A binder for this site on the intracellular proteinase inhibitor BsuPI domain-containing protein had to cope with a chemically mixed surface. The site combined an exposed strand edge, a glycine-rich loop with backbone groups available for hydrogen bonding, and an aromatic patch, with arginines and a glutamate nearby. Any polar group covered there would give up water and need a partner in return.

The target sequence was: MLCTPSTLQLTVTSRSATYPTGAQPVLGLSVTNSGSQACTQDVSGSKQVFSVYSASGARAWSTADCFPGTGTEVRTLQPAETVQYNIRWAGTTSRPGCAGERTTVPAGVYQVRAVLGSLSATPVRITFG

The starting minibinder, 71 residues long, was: MKYSSLFVKDKEGNPVGTAKIKELYKKGAALVSVETFDGEKYSTHAFIESETEDTLILIAENDSKFFFKKD

The two are predicted to dock like this:
Amino acid sequence: MLCTPSTLQLTVTSRSATYPTGAQPVLGLSVTNSGSQACTQDVSGSKQVFSVYSASGARAWSTADCFPGTGTEVRTLQPAETVQYNIRWAGTTSRPGCAGERTTVPAGVYQVRAVLGSLSATPVRITFG
Amino acid sequence: MKYSSLFVKDKEGNPVGTAKIKELYKKGAALVSVETFDGEKYSTHAFIESETEDTLILIAENDSKFFFKKD
């Protein structure tokens, strides 16, 4: 039985709420089966896309810019099971197609977003500076 | 194809831990899991920097390098 949007709880996490400029945050995706039945979900890195947005709404970075993933990893999630996936971000900008210069993001407030396939996670706010 | 981790170096060239390839993507990208010598665990994305018959070197966005031996 495939997991559904109504039973998966997806949350973006960050190891810290605040970081000095130049830090390399560890961001995460928490995946919980909140349903009463076991379900299967493709949880491969190719389905996990992290993005960081500035306060102005501009996208500063995304894993999709440089690392378009391929592949599958189907996992069975038991009722109430939570799995955690953590990635480190260099704290630098990226652009689609991995073009252009990477620069350290300036001080400010950022929103971290993630998806698992077509499912959006609850975002988290982090602050540099 | 299987890979044995040789070491992970930071951007200054210091050895910092070990790594495993979690996924190899088409177009020369990979997802790598890392365990530092002080026990920190995370994954990160990387590009293939060089590949020979015997070795694979990946480079992350932060210029860390991952050295693997082909088995």

All structures and binding effects were evaluated in silico, and none was measured. A script chose the substitutions, applying each set to the baseline, the best binder up to that point. At the start, the binder's fourth strand paired with the target backbone at Asn86 and Arg88, while its second strand and the following loop lay against the target near Ser44 and Thr70.

The K26E, S43T design was predicted to show weaker binding than the baseline, which was kept. Binder Lys26 had rested against target Thr70, and binder Ser43 had made backbone hydrogen bonds with target Asn86 and Arg88. The variant could not be placed reliably, so its contacts were unknown. A branched threonine might have crowded the paired strands, but its effect could not be separated from the charge reversal in the loop.

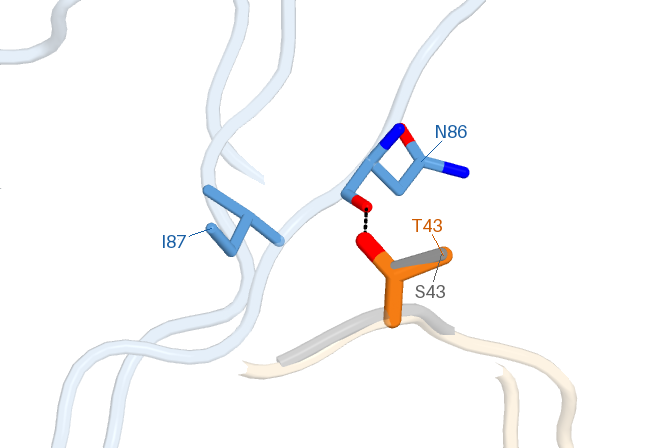
S43T near target Asn86 and Ile87, with the old side chain gray, the new one orange and the target's residues blue. The close-ups each come from a single predicted structure, whose polar contacts are dashed; the text counts only contacts that most of the models share.

Modelled in complex with the target, the A46D, S64P design was seemingly a much weaker binder and was discarded. Binder Ala46, in the fourth strand, had only grazed target Phe67, and binder Ser64, in the sixth, had no lasting contact. No dependable binding position emerged. A carboxylate near an aromatic patch is costly to desolvate, and proline removes a backbone hydrogen-bond donor from a strand, so either could have been responsible.

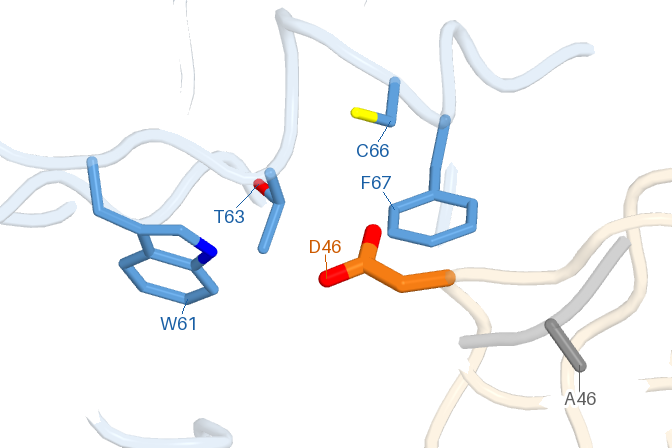
A46D near target Trp61, Thr63, Cys66 and Phe67, with the variant laid onto the earlier design's pose.

For the K26D, T44N design, the predicted strength of binding grew, and both substitutions entered the baseline. Where binder Lys26 had simply leaned on target Thr70, Asp26 formed a hydrogen bond to that residue's backbone. Binder Asn44, like the threonine before it, hardly reached target Arg88. Elsewhere, binder Glu23 gained a hydrogen bond to target Ser44, and binder Lys27 settled against target Pro68. A short carboxylate is well suited to accepting a bond from a loop amide, which made Asp26 the likelier contributor, although it was not tested alone.

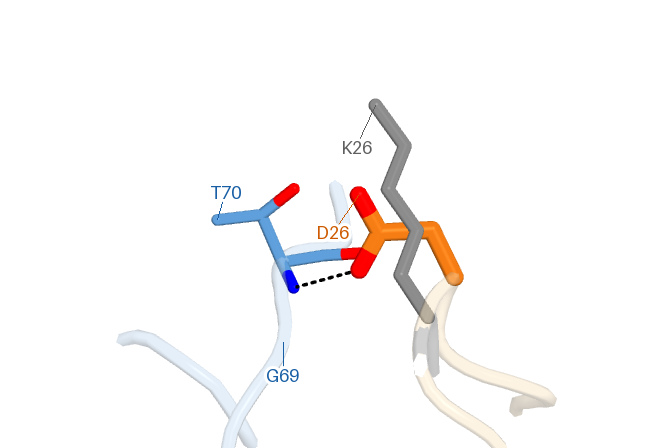
K26D beside target Gly69 and Thr70.

All told, the H45K design was expected to bind the target much more weakly, and histidine was retained. Binder His45, in the fourth strand, had nestled against target Thr63, Phe67 and Ile87, whereas the lysine variant had no well-defined placement. Because this substitution came alone, the loss could be assigned to it. The largely nonpolar patch probably suited a compact, flat ring better than a flexible chain ending in a positive charge.

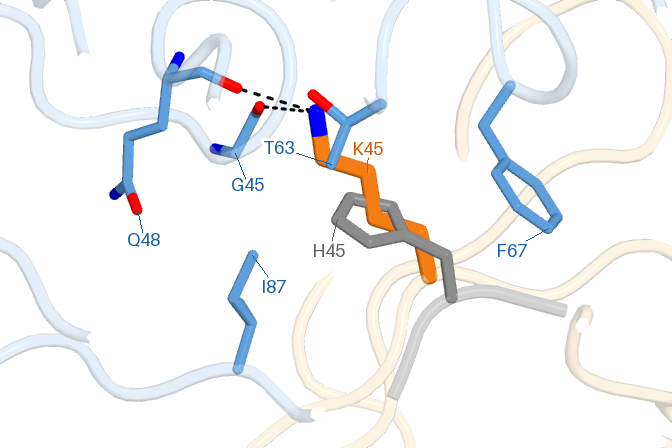
H45K among target Gly45, Gln48, Thr63, Phe67 and Ile87.

With S33D on the binder, computed affinity increased relative to the baseline, and the aspartate was carried forward. Position 33, in the third strand, made no consistent contact with the target as either serine or aspartate. The contacts therefore did not explain the gain. An effect on the binder's own sheet or overall charge was possible.

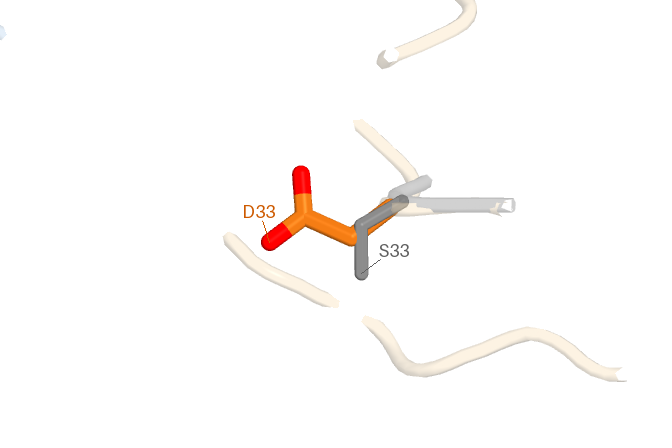
S33D, with no target residue close enough to be drawn.

The S43D, A46Q design was predicted to show far weaker binding than the baseline and was set aside. Binder Ser43 had paired with the backbone of target Asn86 and Arg88, and binder Ala46 had brushed target Phe67. The new complex was too uncertain to interpret. Backbone bonds do not require serine as such, but aspartate is a poor strand former and might have disturbed the pairing. The larger glutamine might also have lacked room.

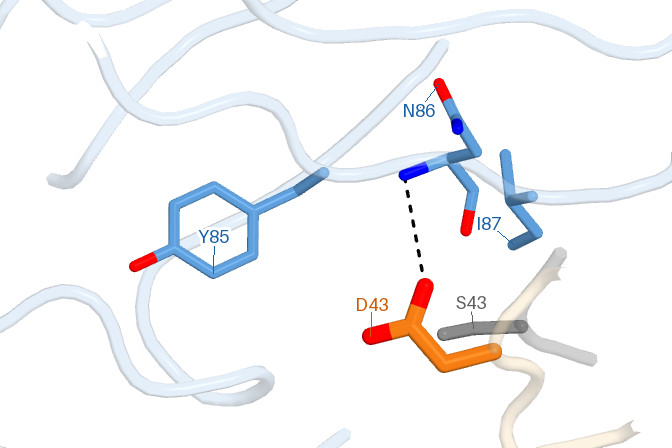
S43D near target Tyr85, Asn86 and Ile87.

In the modelled complex, the Y25L, D26N, E61L design appeared to be a much weaker binder, so the baseline stood. Binder Tyr25 had covered target Gly45, Ser46, Gly69 and Thr70 and hydrogen-bonded to the Ser46 backbone, while binder Asp26 had bonded to Thr70. In another loop, binder Glu61 had lain against target Phe67, with a hydrogen bond to target Trp61 and a salt bridge to target Arg102. The variant found no convincing position. Leucine side chains can supply none of these polar bonds, though the loss could not be divided among the substitutions.

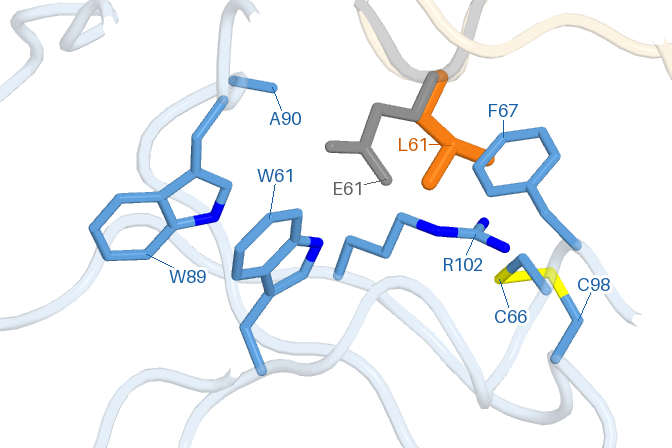
E61L near target Trp61, Phe67 and Arg102.

For the H45S, E61I design, the computed strength of binding shrank sharply, and neither substitution was kept. Binder His45 and Glu61 had both touched target Phe67, and no trustworthy arrangement was obtained without them. Serine was presumably too small to cover the surface that histidine had occupied. Isoleucine offered nonpolar bulk but no partner for the indole NH of target Trp61 or the charge of target Arg102.

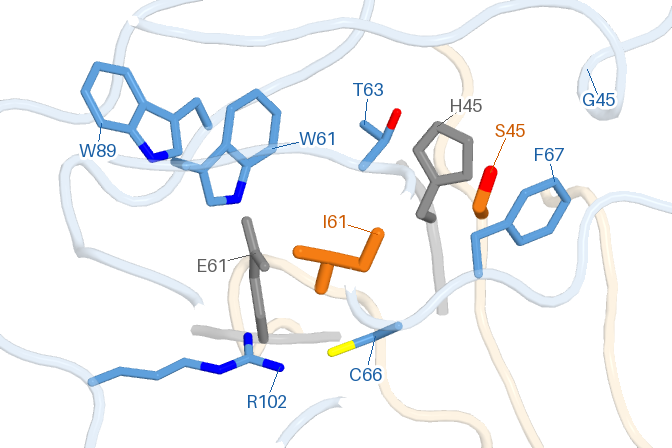
H45S and E61I near target Trp61, Thr63, Phe67 and Arg102.

Overall, the A29E, A46F design was predicted to bind much more weakly and was dropped. Binder Ala29, in the third strand, had fitted against target Phe67 and Pro68, with binder Ala46 at the fringe of Phe67. The variant's position on the target remained unresolved. Both replacements added bulk where only a methyl group had been, and glutamate also brought charge toward nonpolar rings, so crowding or poor solvation was plausible.

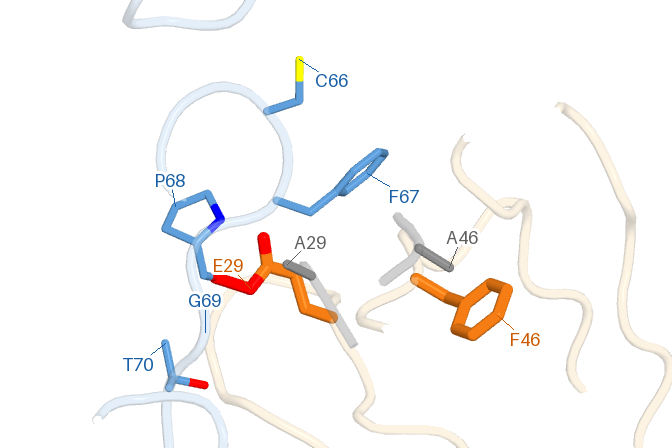
A29E and A46F near target Cys66, Phe67 and Pro68.

With A29F alone on the binder, expected affinity fell far below that of the baseline, and alanine stayed. The fit of binder Ala29 against target Phe67 and Pro68 gave way to a complex with no reliable geometry. Phenylalanine is nonpolar like that surface, so size was the more likely problem. A tight space would also be consistent with the preceding glutamate design.

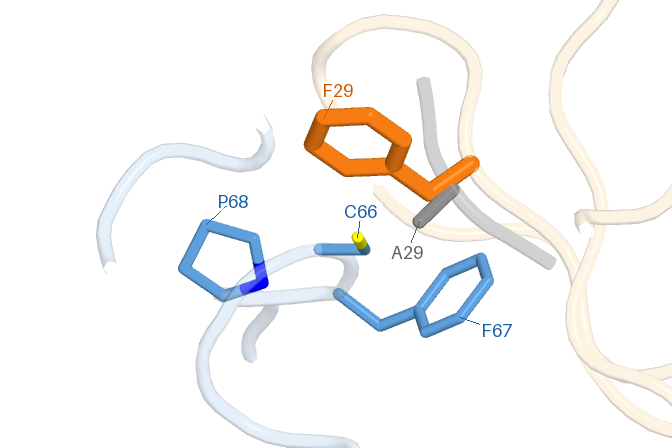
A29F beside target Cys66, Phe67 and Pro68.

The Y42F, F47A design was predicted to show stronger binding and became the baseline. In the binder's fourth strand, Phe42 kept the tyrosine's contact with target Val26 and Arg88 but lost its hydrogen bond to Arg88. Binder Phe47 had by then only skimmed target Cys66 and Phe67, and Ala47 still skimmed Phe67. Binder Glu23 gained contact with target Glu73, as did binder Asp26 with target Thr70. The hydroxyl at 42 and the ring at 47 thus seemed dispensable, although which removal helped was unclear.

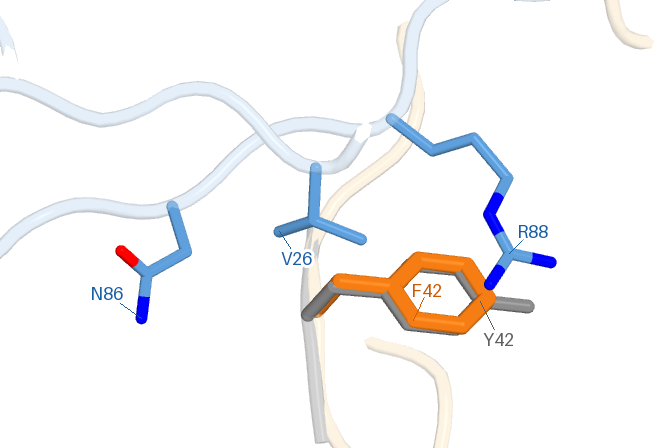
Y42F near target Val26, Asn86 and Arg88.

Modelled with the target, the E23L, E40Y design was seemingly a far weaker binder and was not pursued. Binder Glu23, in the second strand, had hydrogen-bonded to target Ser44 and the Gly45 backbone, despite lying near the like charge of target Glu73. Binder Glu40, in the fourth strand, had formed a salt bridge with target Arg15. No credible placement was found for the variant. Any relief of repulsion was apparently outweighed by the loss of polar bonds at one or both positions.

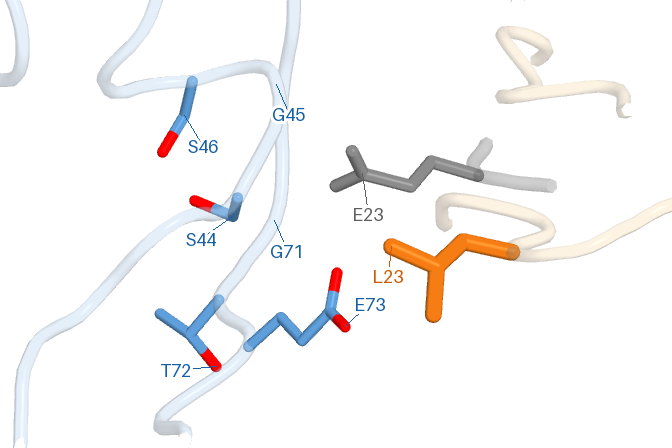
E23L near target Ser44, Gly45, Ser46 and Glu73.

For the E23I, D26N design, the predicted strength of binding dropped steeply, leaving the baseline unchanged. Binder Glu23 had bonded to target Ser44 and Gly45, and binder Asp26 had engaged both the backbone and side chain of target Thr70. The variant's contacts could not be established. Isoleucine cannot replace a carboxylate's hydrogen bonds, and asparagine, though shaped like aspartate, is a weaker acceptor. D26N appeared only alongside other substitutions, so its own cost remained uncertain.

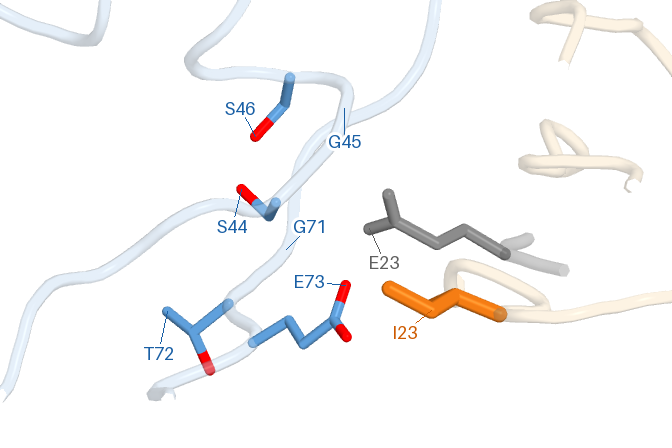
E23I near target Ser44, Gly45, Thr72 and Glu73.

All told, the Y25W, I59V design was expected to bind about as well as the baseline and was not adopted. Binder Trp25 covered target Gly45, Ser46, Gly69 and Thr70, as tyrosine had, and extended to Gly71, but lacked the hydrogen bond to the Ser46 backbone. Binder Asp26 lost a hydrogen bond to Thr70, while binder His45 gained contact with target Ile87. Position 59, in the binder's fifth strand, had no persistent contact with either side chain. Extra packing may have offset the lost bonds, since glycine-rich surfaces readily accommodate flat rings.

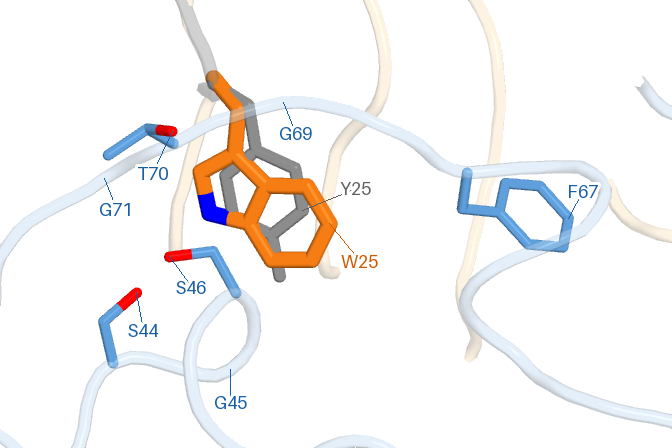
Y25W near target Gly45, Ser46, Gly69, Thr70 and Gly71.

With E23L and N62E on the binder, computed affinity decreased greatly, and the design was rejected. The binder shifted on the target. Its Leu23 kept none of the glutamate's contacts, and its Tyr25 came away from target Gly45 and Ser46. Binder Asn62, in a loop, had hydrogen-bonded to target Gln24, whereas Glu62 lay against target Arg88. New contacts from binder Phe42 to target Asn86 and Ile87, and from binder Asn44 to Ile87, evidently did not compensate. The shift suggested that Glu23, Asn62 or both had helped fix the binder's orientation.

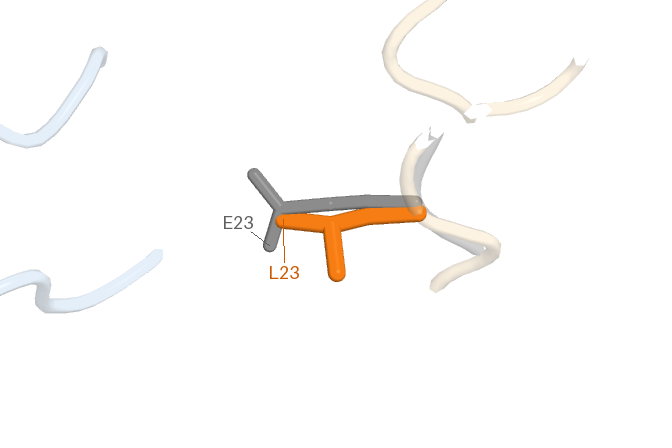
E23L, with the old binder laid onto the new pose and no target residue close enough to be drawn.

The E23F, F42R, E61F design was predicted to show much weaker binding than the baseline and went no further. It removed the hydrogen-bonding carboxylate of binder Glu23, the ring of binder Phe42 from target Val26 and Arg88, and the bonds from binder Glu61 to target Trp61 and Arg102. The resulting complex was poorly defined. Arginine at 42 could have been repelled by target Arg88, and the new phenylalanines could not replace the polar bonds, but no single cause was isolated.

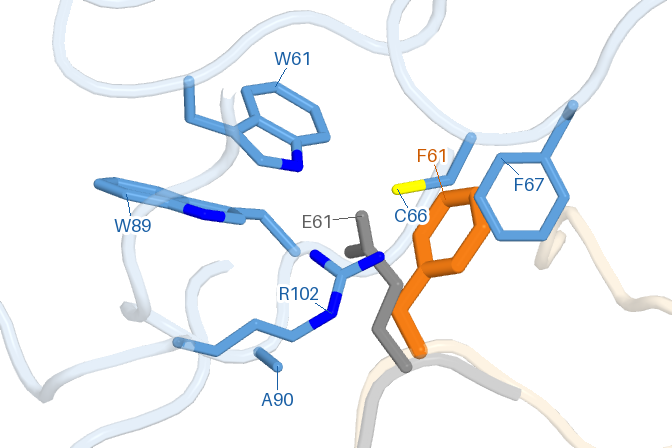
E61F near target Trp61, Phe67 and Arg102, with the variant laid onto the earlier design's pose.

When modelled in complex, the Y25K, D26F, S43E design looked like a far weaker binder, and the baseline was retained. Binder Tyr25 and Asp26 had together held the target loop around Gly69 and Thr70, and binder Ser43 had paired with the target's strand edge. The variant could not be positioned with any certainty. Losing a flat ring and a hydrogen-bond acceptor probably loosened the hold on the loop, and the longer, charged residue at 43 may have added to the damage.

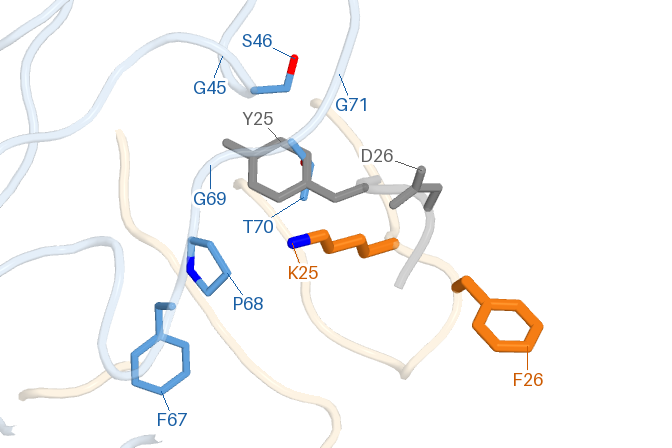
Y25K and D26F near target Gly45, Ser46, Gly69 and Thr70.

For the E40F, E61D design, the predicted strength of binding declined, and both glutamates were kept. Binder Phe40 scarcely touched target Arg15, where glutamate had made a salt bridge. Binder Asp61 preserved the salt bridge to target Arg102 but lost the hydrogen bond to target Trp61 and the packing against Trp61, Phe67 and Arg102. Glutamate's extra methylene therefore seemed to provide useful reach, although the change at position 40 could also have accounted for the decline.

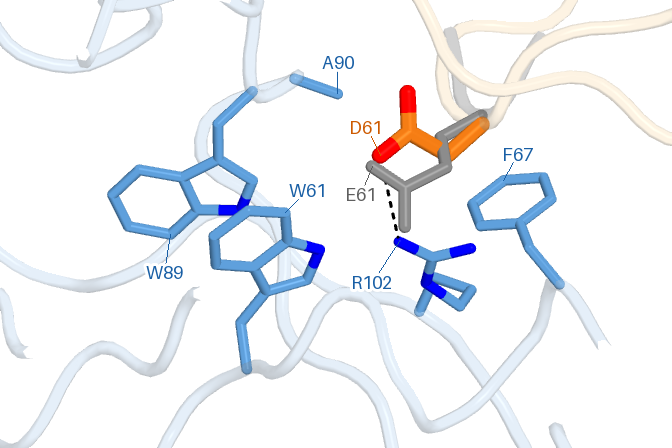
E61D near target Trp61, Phe67 and Arg102.

On balance, the K22H, N44Y, F66M design was expected to bind the target more strongly, and all three substitutions were accepted. In the binder's second strand, Lys22 had hardly met target Glu73, whereas His22 lay against it and formed a hydrogen bond. Binder Tyr44 rested on target Arg88, which asparagine had only brushed. Position 66, in the binder's sixth strand, made no regular contact before or after. Binder Glu23 exchanged its packing against Glu73 for a hydrogen bond to the target Thr72 backbone. A donor for the glutamate and a ring against the arginine were both plausible sources of the gain.

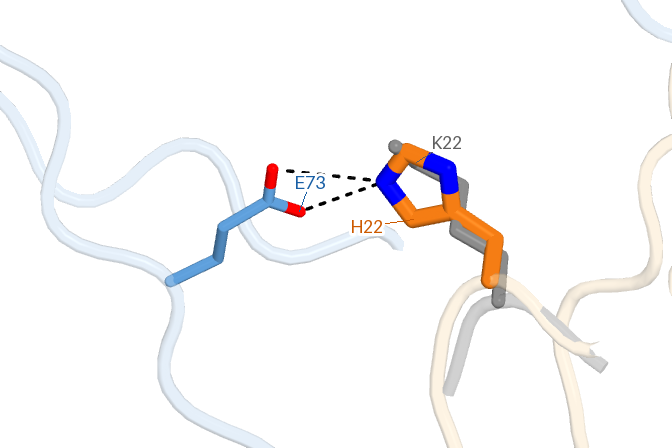
K22H beside target Glu73.

That design was the best overall, with a confidently modelled interface and far stronger predicted binding than the start. It differed from the start by K22H, K26D, S33D, Y42F, T44Y, F47A and F66M, giving the sequence: MKYSSLFVKDKEGNPVGTAKIHELYDKGAALVDVETFDGEKFSYHAAIESETEDTLILIAENDSKMFFKKD

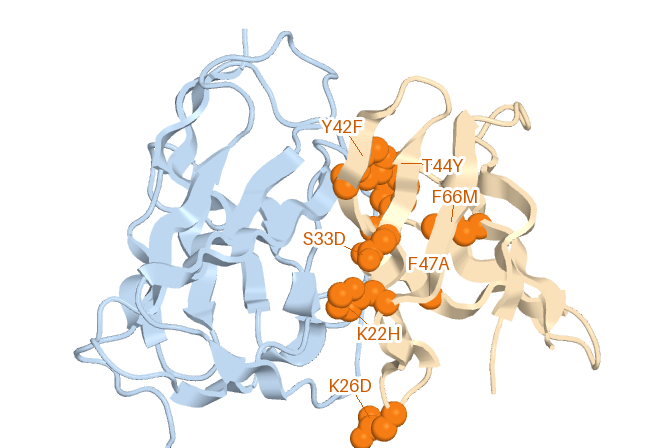
The whole final complex, with the target pale blue, the binder pale orange and side chains that differ from the start shown as orange spheres.

The predictions favored a binder that paired its fourth strand with target Asn86 and Arg88 through Ser43, with the rings of Phe42 and Tyr44 against Arg88. Around target Phe67, they favored compact residues, with single substitutions supporting binder Ala29 and His45 most directly. The target's glycine-rich surface suited an aromatic at binder position 25, either tyrosine or possibly tryptophan, followed by Asp26 to bond with target Thr70.

The preferred polar pairings were binder Glu23 with target Ser44 and the nearby backbone, binder Glu61 with target Trp61 and Arg102, and binder Glu40 with target Arg15 and Arg88. Binder His22 and Asn62 added hydrogen bonds to target Glu73 and Gln24, respectively. Most of these preferences rested on combined substitutions, and the predicted benefit of Asp33 remained unexplained. The designs argued for avoiding bulk at binder position 29 and lysine at 45 and, less directly, larger residues at 43 or 46 and nonpolar replacements for the interface glutamates.